Designing a minibinder against a DinB superfamily protein

How can a small helical protein fit a surface that mixes aromatic rings, polar groups and charges across both helices and loops? It must cover oily patches without leaving buried polar atoms short of partners. The target posing this problem is a DinB superfamily protein from Bacteroidota. All structures and binding effects described here are computed predictions, not measurements.

Target sequence: MHSSNTTSILREVYLAEIDKCLQELEQYPSDASLWTLAPGTLNSGGNLILHLAGNLLHFIGHTLGNSGYVRDREREFGAKDLSREQLRQELVEAREQVDRVLNGLYDQQLDEPYPIREFKGGKTIGYVLQVFLAHFSYHLGQLNYHRRITT

Starting binder: GPLPPITPEALREFRAFMREAREEYRSIKGTPVKTHNDAELGILKAMALLSKLKKFLAKYPQFRPSLKPLADQVNELFDKLFDQFLRLGFRN

In silico complex, binder last:
């Protein structure tokens, strides 16, 4: 039987960050406001949300958890008119997959190579999870600011 | 059990596969990585190439020693792309 103290902390923090993202989504005043661009930027709030969900669904849900998710990265940056409900559904699914996968990990697995690496070496599962947590938090900050300055 | 023999058919498939895989490796390695998004795309492409190597070895396990050098190179490239993903900022 193996410890899950570190994986439980990672799970709690990931879920809290996704919940903050859902809270930001709900604070936009209209579906249209999700798709405006702040001056000097390339990504709307909707694009940021799609990117964050797609990243987690692919690198955690599918790569670690074998969900079968097929990522459409072009859609993440090219979409312009999805509803709040469609965006919410993407984040809720990402949350469910992150919860499922991280709840099934124990601490020793964090030192194993990230999957798809049949040959020796490479980044560990723990490394990749920490990098994508930082990635999520960075974009969450961008999302908060996008909402505050465009609405 | 014992590895399958290296038949002329298997060798032809191996040579064609390796030509394509090396070309794909060079394409990923040669693509400039200036932003966080460039690095993520590179990571995805490197993962797809590693998956192709794994699938080929499932069909033709006798070529594992011959494929190992390329697999090591793709693993190294994958790791470098993750380091860049961590370091690089987003486009403004």
């Amino acid at each position: 039987m193996h410890s899950s103290n570190t994986t439980s902390i990672l799970r709690e923090v990931y879920l809290a960050e996704i919940d903050k993202c859902l809270q930001e989504l709900e604070q936009y005043p209209s579906d249209a406001s999700l798709w405006t661009l702040a001056p000097g930027t390339l990504n709307s709030g909707g694009n940021l949300i799609l990117h964050l969900a797609g990243n987690l669904l692919h690198f955690i849900g599918h790569t670690l958890g074998n969900s079968g998710y097929v990522r459409d990265r072009e859609r993440e940056f090219g979409a312009k008119d999805l509803s709040r409900e469609q965006l919410r559904q993407e984040l809720v699914e990402a949350r469910e997959q992150v919860d499922r996968v991280l709840n099934g990990l124990y601490d020793q697995q964090l030192d194993e190579p990230y999957p798809i690496r049949e040959f020796k070496g490479g980044k560990t599962i723990g490394y990749v999870l920490q990098v994508f947590l930082a990635h999520f938090s960075y974009h969450l900050g961008q999302l908060n600011y996008h909402r505050r300055i465009t609405t | 059990g014992p590895l399958p023999p290296i038949t002329p058919e298997a060798l032809r498939e191996f040579r064609a596969f390796m030509r394509e895989a090396r070309e794909e490796y060079r394409s990923i390695k040669g693509t400039p990585v200036k932003t966080h998004n460039d690095a993520e795309l590179g990571i995805l492409k490197a993962m797809a190439l590693l998956s192709k190597l794994k699938k080929f070895l499932a069909k033709y396990p006798q070529f594992r020693p011959s494929l190992k050098p390329l697999a090591d190179q793709v693993n190294e490239l994958f790791d470098k792309l993750f380091d860049q993903f961590l370091r690089l900022g987003f486009r403004n």

Each variant is built on the best design so far and compared with it. Swapped residues belong to the binder, and the partners they contact belong to the target.

What do E40->S, F82->V and F90->L do to the starting design?

Result: Predicted affinity falls sharply, and the swaps are dropped. Originally, E40 forms salt bridges with target R71 and R73, F82 lies against a patch including Y127, V128 and F132, and F90 meets Y138 and H139. The variant cannot be placed reliably on the target, so loss of these contacts is only a plausible explanation.

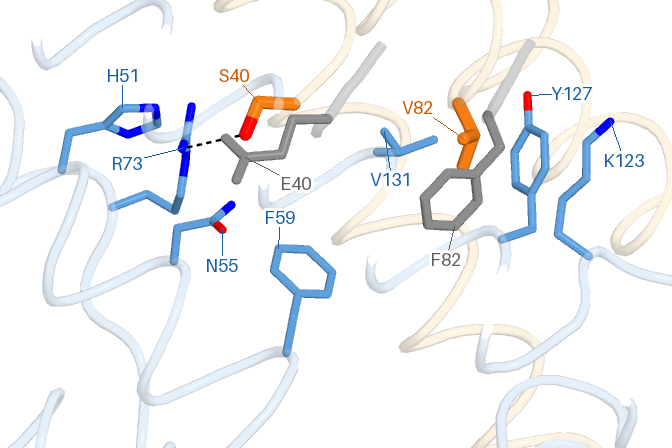
F82->V and E40->S, with old side chains gray, new ones orange, and target residues including R73 and Y127 blue. These views use one predicted model apiece and draw its polar contacts as dashes; the text goes by what most predictions agree on, which may be fewer bonds.

How does the binder fare with E40->Q, L41->A, S51->L and D79->T?

Result: It is predicted to bind far worse. Q40 still hydrogen-bonds to target R71 and R73 but has no charge to pair with them, while T79 gives up a salt bridge to R117. A41 and L51 only graze the target. The lost charge pairs may be the main cost.

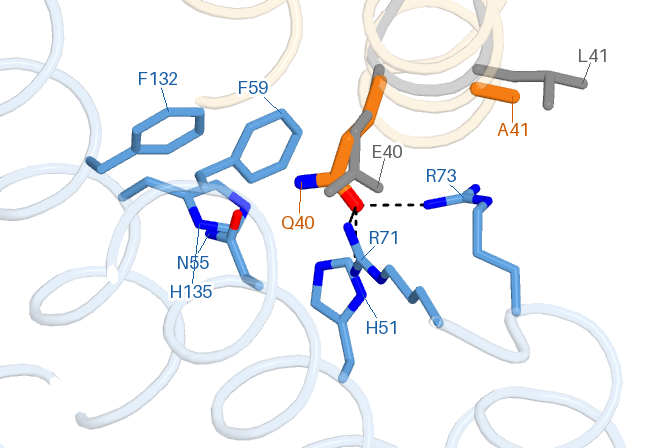
E40->Q and L41->A near target N55, F59, R71 and R73.

What follows from E40->M with F85->P?

Result: The variant is far inferior by the score, and its binding geometry is uncertain. Methionine cannot form the salt bridges of E40. Proline removes a ring that rests on target V131, F132 and H135, and may also distort the binder's third helix.

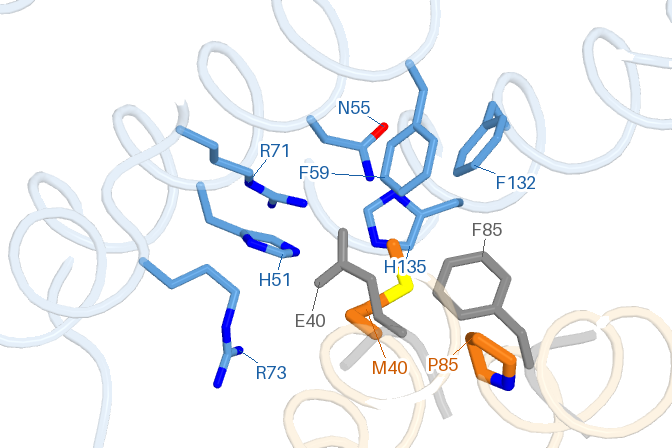
E40->M and F85->P with target R71, R73, F132 and H135.

What happens with L44->E, S51->E, N75->Q and D79->W?

Result: Predicted affinity is lower. E44 gains salt bridges to target R71 and R73, but E51 largely loses touch with I116. Q75 and W79 give up polar bonds to R117 and settle along the loop from F119 to K123. The losses apparently outweigh the gains.

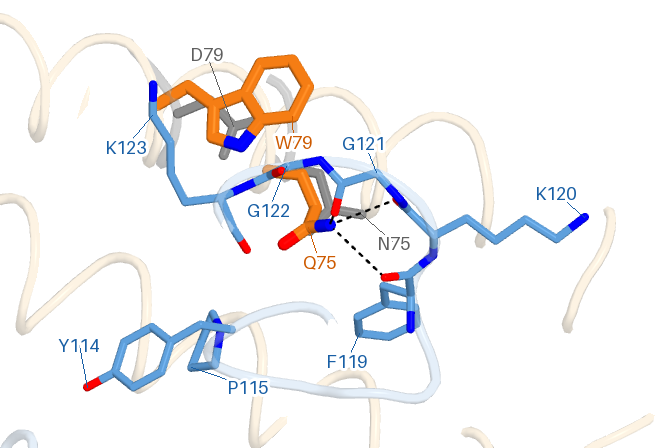
D79->W and N75->Q beside the target loop from F119 to K123.

How do S51->R, D83->N and F85->T affect the design?

Result: Predicted affinity falls, so the starting design stays. R51 keeps contact with target I116, while N83 exchanges a salt bridge to K123 for hydrogen bonds to K123 and Y127. The small T85 loses F132 and scarcely reaches V131 and H135, probably leaving that patch poorly covered.

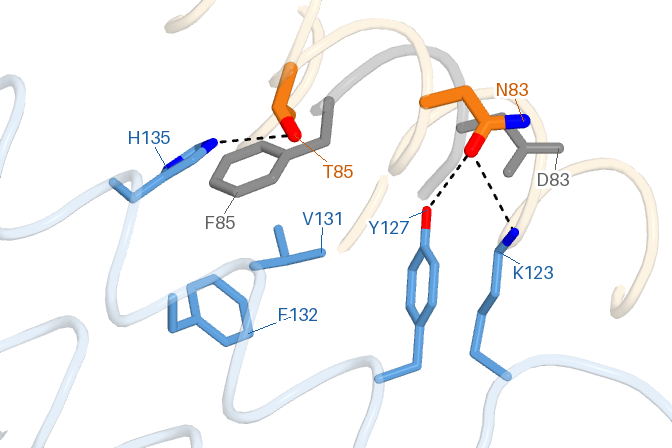
F85->T and D83->N with target K123, Y127, V131, F132 and H135.

What about L44->E and N75->Q on their own?

Result: Predicted affinity rises, and both swaps are carried forward. In the second helix, E44 keeps leucine's contacts with target H58 and F59 and adds salt bridges to R71 and R73, suggesting that these arginines welcome another acid. Q75 moves from R117 to K120 and G121. Since this pair loses when accompanied by S51->E and D79->W, one or both of those swaps likely caused that earlier loss.

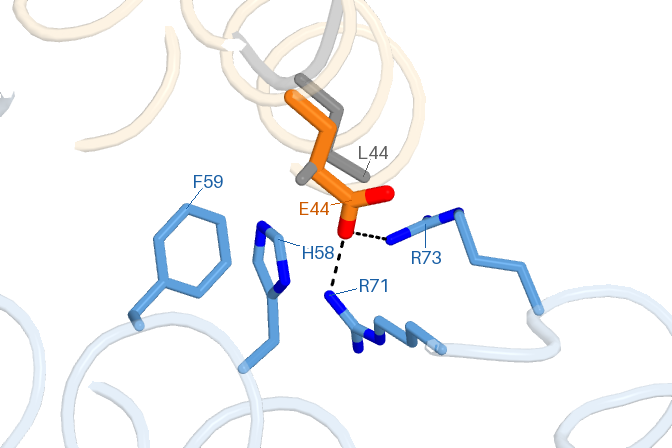
L44->E among target H58, F59, R71 and R73.

What is the effect of M47->E, F78->M, L86->V and F90->G?

Result: This variant is predicted to bind better and becomes the best design so far. E47 preserves methionine's packing while adding hydrogen bonds to target H58, T63 and Y114. M78 stays against Y114 and P115, and V86 against V131. G90 loses the ring's contacts but bonds to Y138 through its backbone. Satisfying the polar groups around E47 is an attractive explanation, though no swap is tested alone.

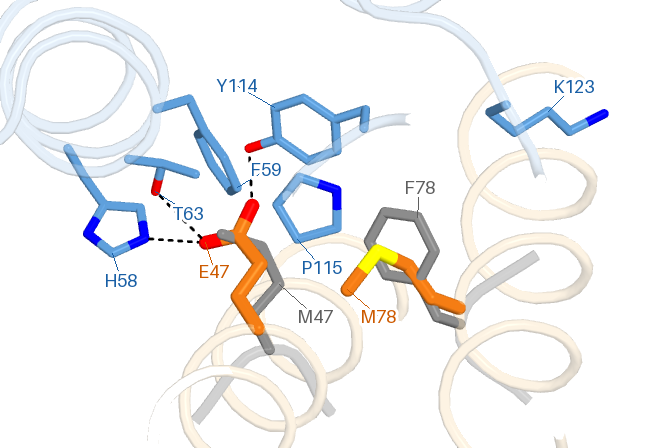
M47->E and F78->M with target H58, T63, Y114 and P115.

Where do N37->W, E76->W, F82->I and N92->M lead?

Result: The variant is inferior by the score and is set aside. W37 and M92 both make firmer contact around target H51, while binder position 76 has no lasting partner before or after. I82 loses Y114, V128 and F132, which suggests that the added contacts cannot repay the missing aromatic ring.

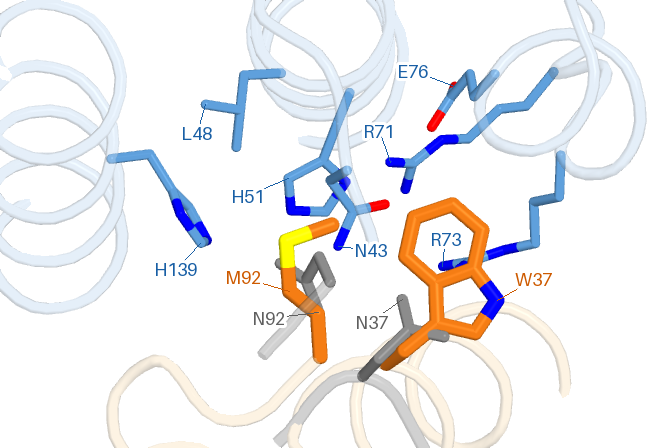
N92->M and N37->W near target N43, H51, R73 and H139.

How does a variant with E44->D, R64->I, M78->N and F82->D compare?

Result: Its predicted affinity is far lower, and no dependable model of the complex emerges. Polar side chains at 78 and 82 probably suit their largely nonpolar surroundings poorly, and the shorter D44 may struggle to reach the target arginines. The original R64 makes only glancing contact.

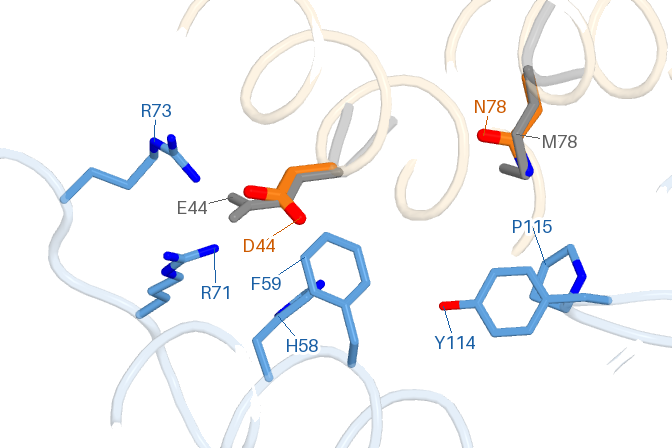
E44->D and M78->N laid onto the earlier design's pose, with target R71, R73, Y114 and P115.

What comes of Q73->K, Q75->N and D79->V?

Result: Predicted affinity is about the same, and the swaps are not kept. Binder position 73 has no steady partner either way. N75 hydrogen-bonds to the target backbone at F119 and K120 instead of Y114. V79 loses a hydrogen bond but still lies against G122 and K123, so an acid seems dispensable here.

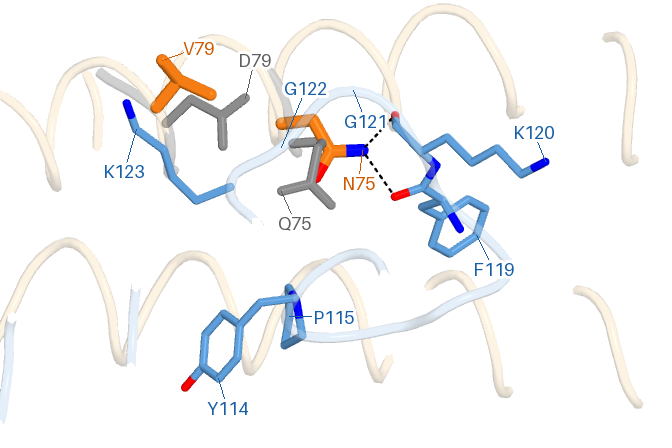
Q75->N and D79->V beside target Y114, F119, K120 and K123.

What if Q75->N is paired with F85->L?

Result: The design is predicted to bind worse. N75 again finds the target backbone at K120, while L85 holds V131 and F132 but loses H135. Because Q75->N is tolerated in the preceding variant, suspicion falls on the missing ring at 85, although the accompanying swaps differ.

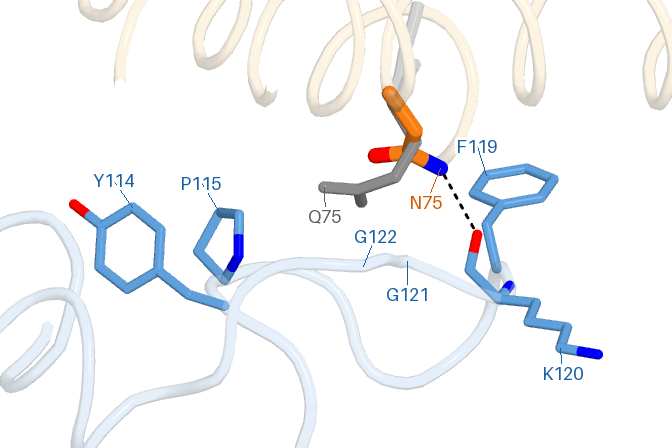
Q75->N with target Y114, F119, K120 and G122.

What do K54->H and N92->I change?

Result: The variant is roughly level by the score and is not adopted. H54 adds target F119 to its contacts with I116 and E118. At the binder's tail, I92 replaces glancing contacts with packing against N43, L48, H51, F77 and H139. The contacts do not explain why this brings no gain.

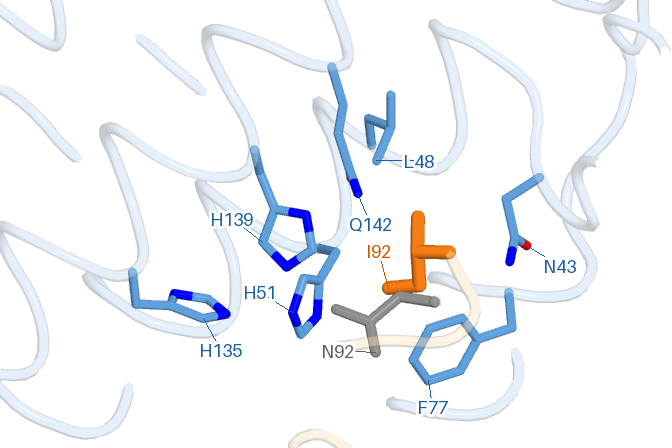
N92->I among target N43, L48, H51, F77 and H139.

How does the design respond to E40->N, E47->D, D72->P and F82->V?

Result: Predicted affinity falls steeply. N40 offers target R71 and R73 hydrogen bonds in place of salt bridges. D47 keeps its hydrogen bonds but no longer rests against F59, Y114 or P115, and V82 loses Y114, V128 and F132. Proline may also strain the third helix. Any of these could contribute.

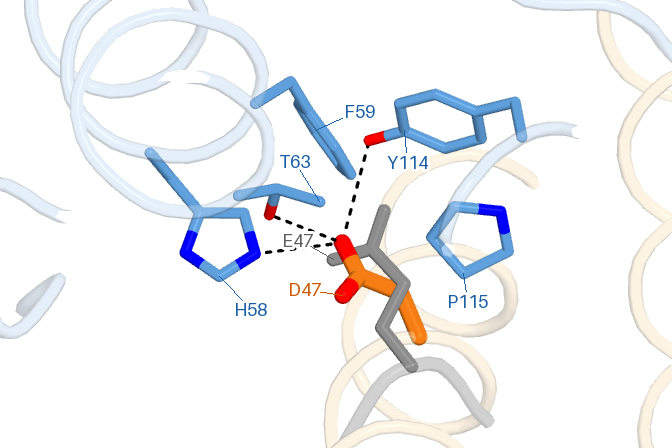
E47->D with target H58, F59, T63, Y114 and P115.

What is the outcome of E40->A with R64->K?

Result: The variant is predicted to bind much worse. Binder position 64 keeps its charge and remains at the fringe of the interface. A40, however, loses the hydrogen bond to target N55 and the salt bridges to R71 and R73, and only brushes F59. This is the clearest sign that E40 matters, even with E44 nearby.

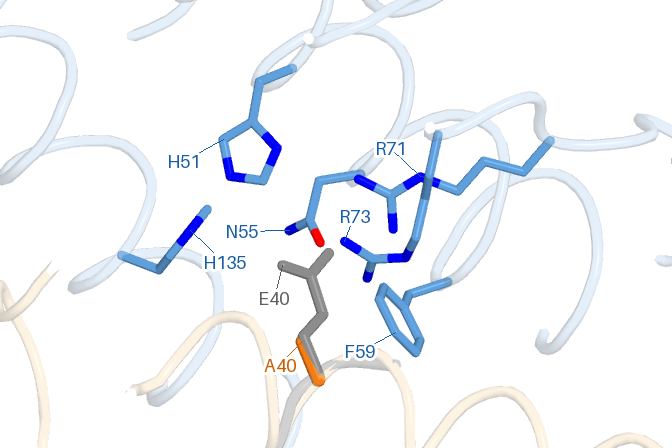
E40->A facing target N55, F59, R71 and R73.

What happens with L53->V, D79->E, F82->L and V86->I?

Result: Predicted affinity is lower, and the best design so far stands. V53 retains target F119, E79 stays by G122 and K123, and I86 adds Y127. L82 loses Y114, Y127 and F132, all aromatic, suggesting that hydrophobicity alone does not replace phenylalanine's broad ring.

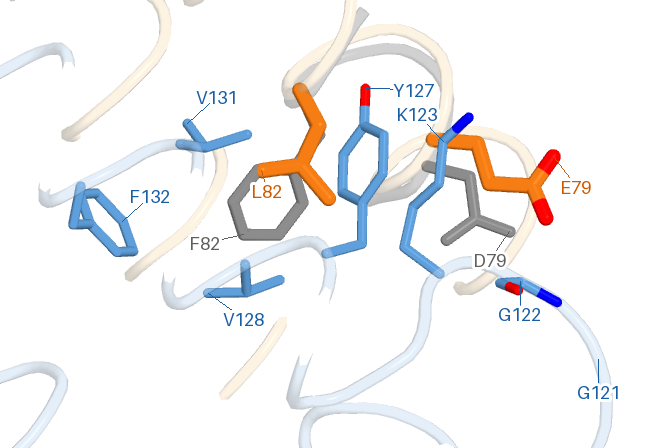
F82->L and D79->E with target G122, K123, Y127, V128 and F132.

How do S51->W, D79->G and G89->K fare?

Result: The variant is superior by the score, and all three swaps are kept. W51 reaches target I116, where serine has no steady contact. G79 nearly withdraws from K123, and K89 only skims Y138. Elsewhere, binder K54 and Q75 gain contacts with target F119. Covering I116 may help, but R51 also touches it in a losing variant, and the credit here cannot be divided.

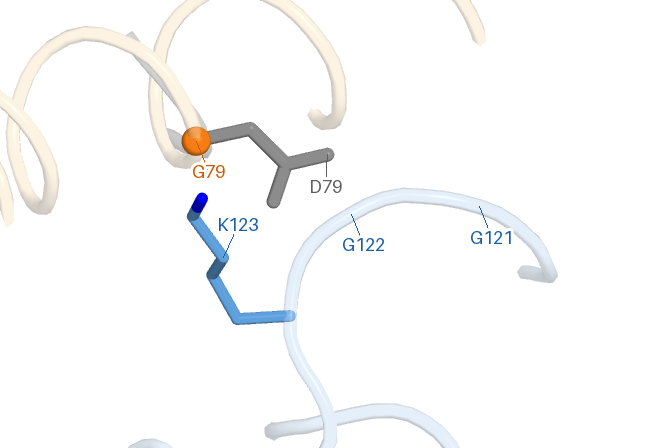
D79->G beside target G121, G122 and K123.

This variant is the best overall, with a confidently modelled interface and far higher predicted affinity than the start. It carries L44->E, M47->E, S51->W, N75->Q, F78->M, D79->G, L86->V, G89->K and F90->G.

Final binder: GPLPPITPEALREFRAFMREAREEYRSIKGTPVKTHNDAELGIEKAEALLWKLKKFLAKYPQFRPSLKPLADQVQELMGKLFDQFVRLKGRN

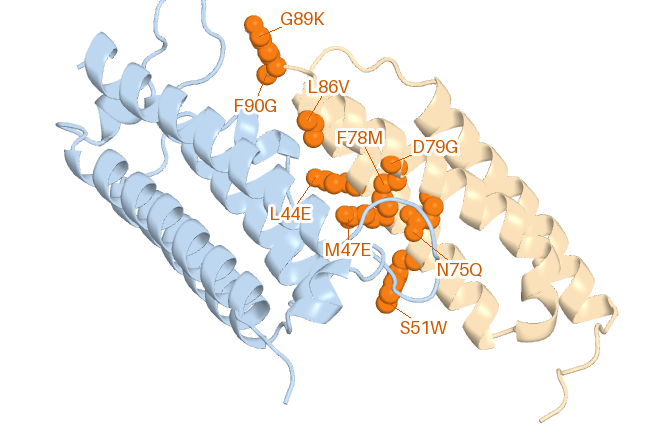
The final complex, with the target pale blue, the binder pale orange, and side chains that differ from the start as orange spheres.

On the binder's second helix, the predictions favor glutamates at 40 and 44, facing target R71 and R73, and another at 47, long enough both to pack and to hydrogen-bond among H58, T63 and Y114. Binder L50, W51, L53, K54 and L57 cover the target loop around I116 and F119. On the third helix, they favor phenylalanines at 82 and 85 against the patch around target F132, supported by methionine at 78 and an amide at 75 that bonds to the target backbone.

Binder position 79 need not be acidic, and extra packing at 92 shows no predicted benefit. The changes to avoid, each inferred from combined swaps, are removing the charge at 40, replacing the rings at 82 or 85 with smaller side chains, and putting proline into the third helix.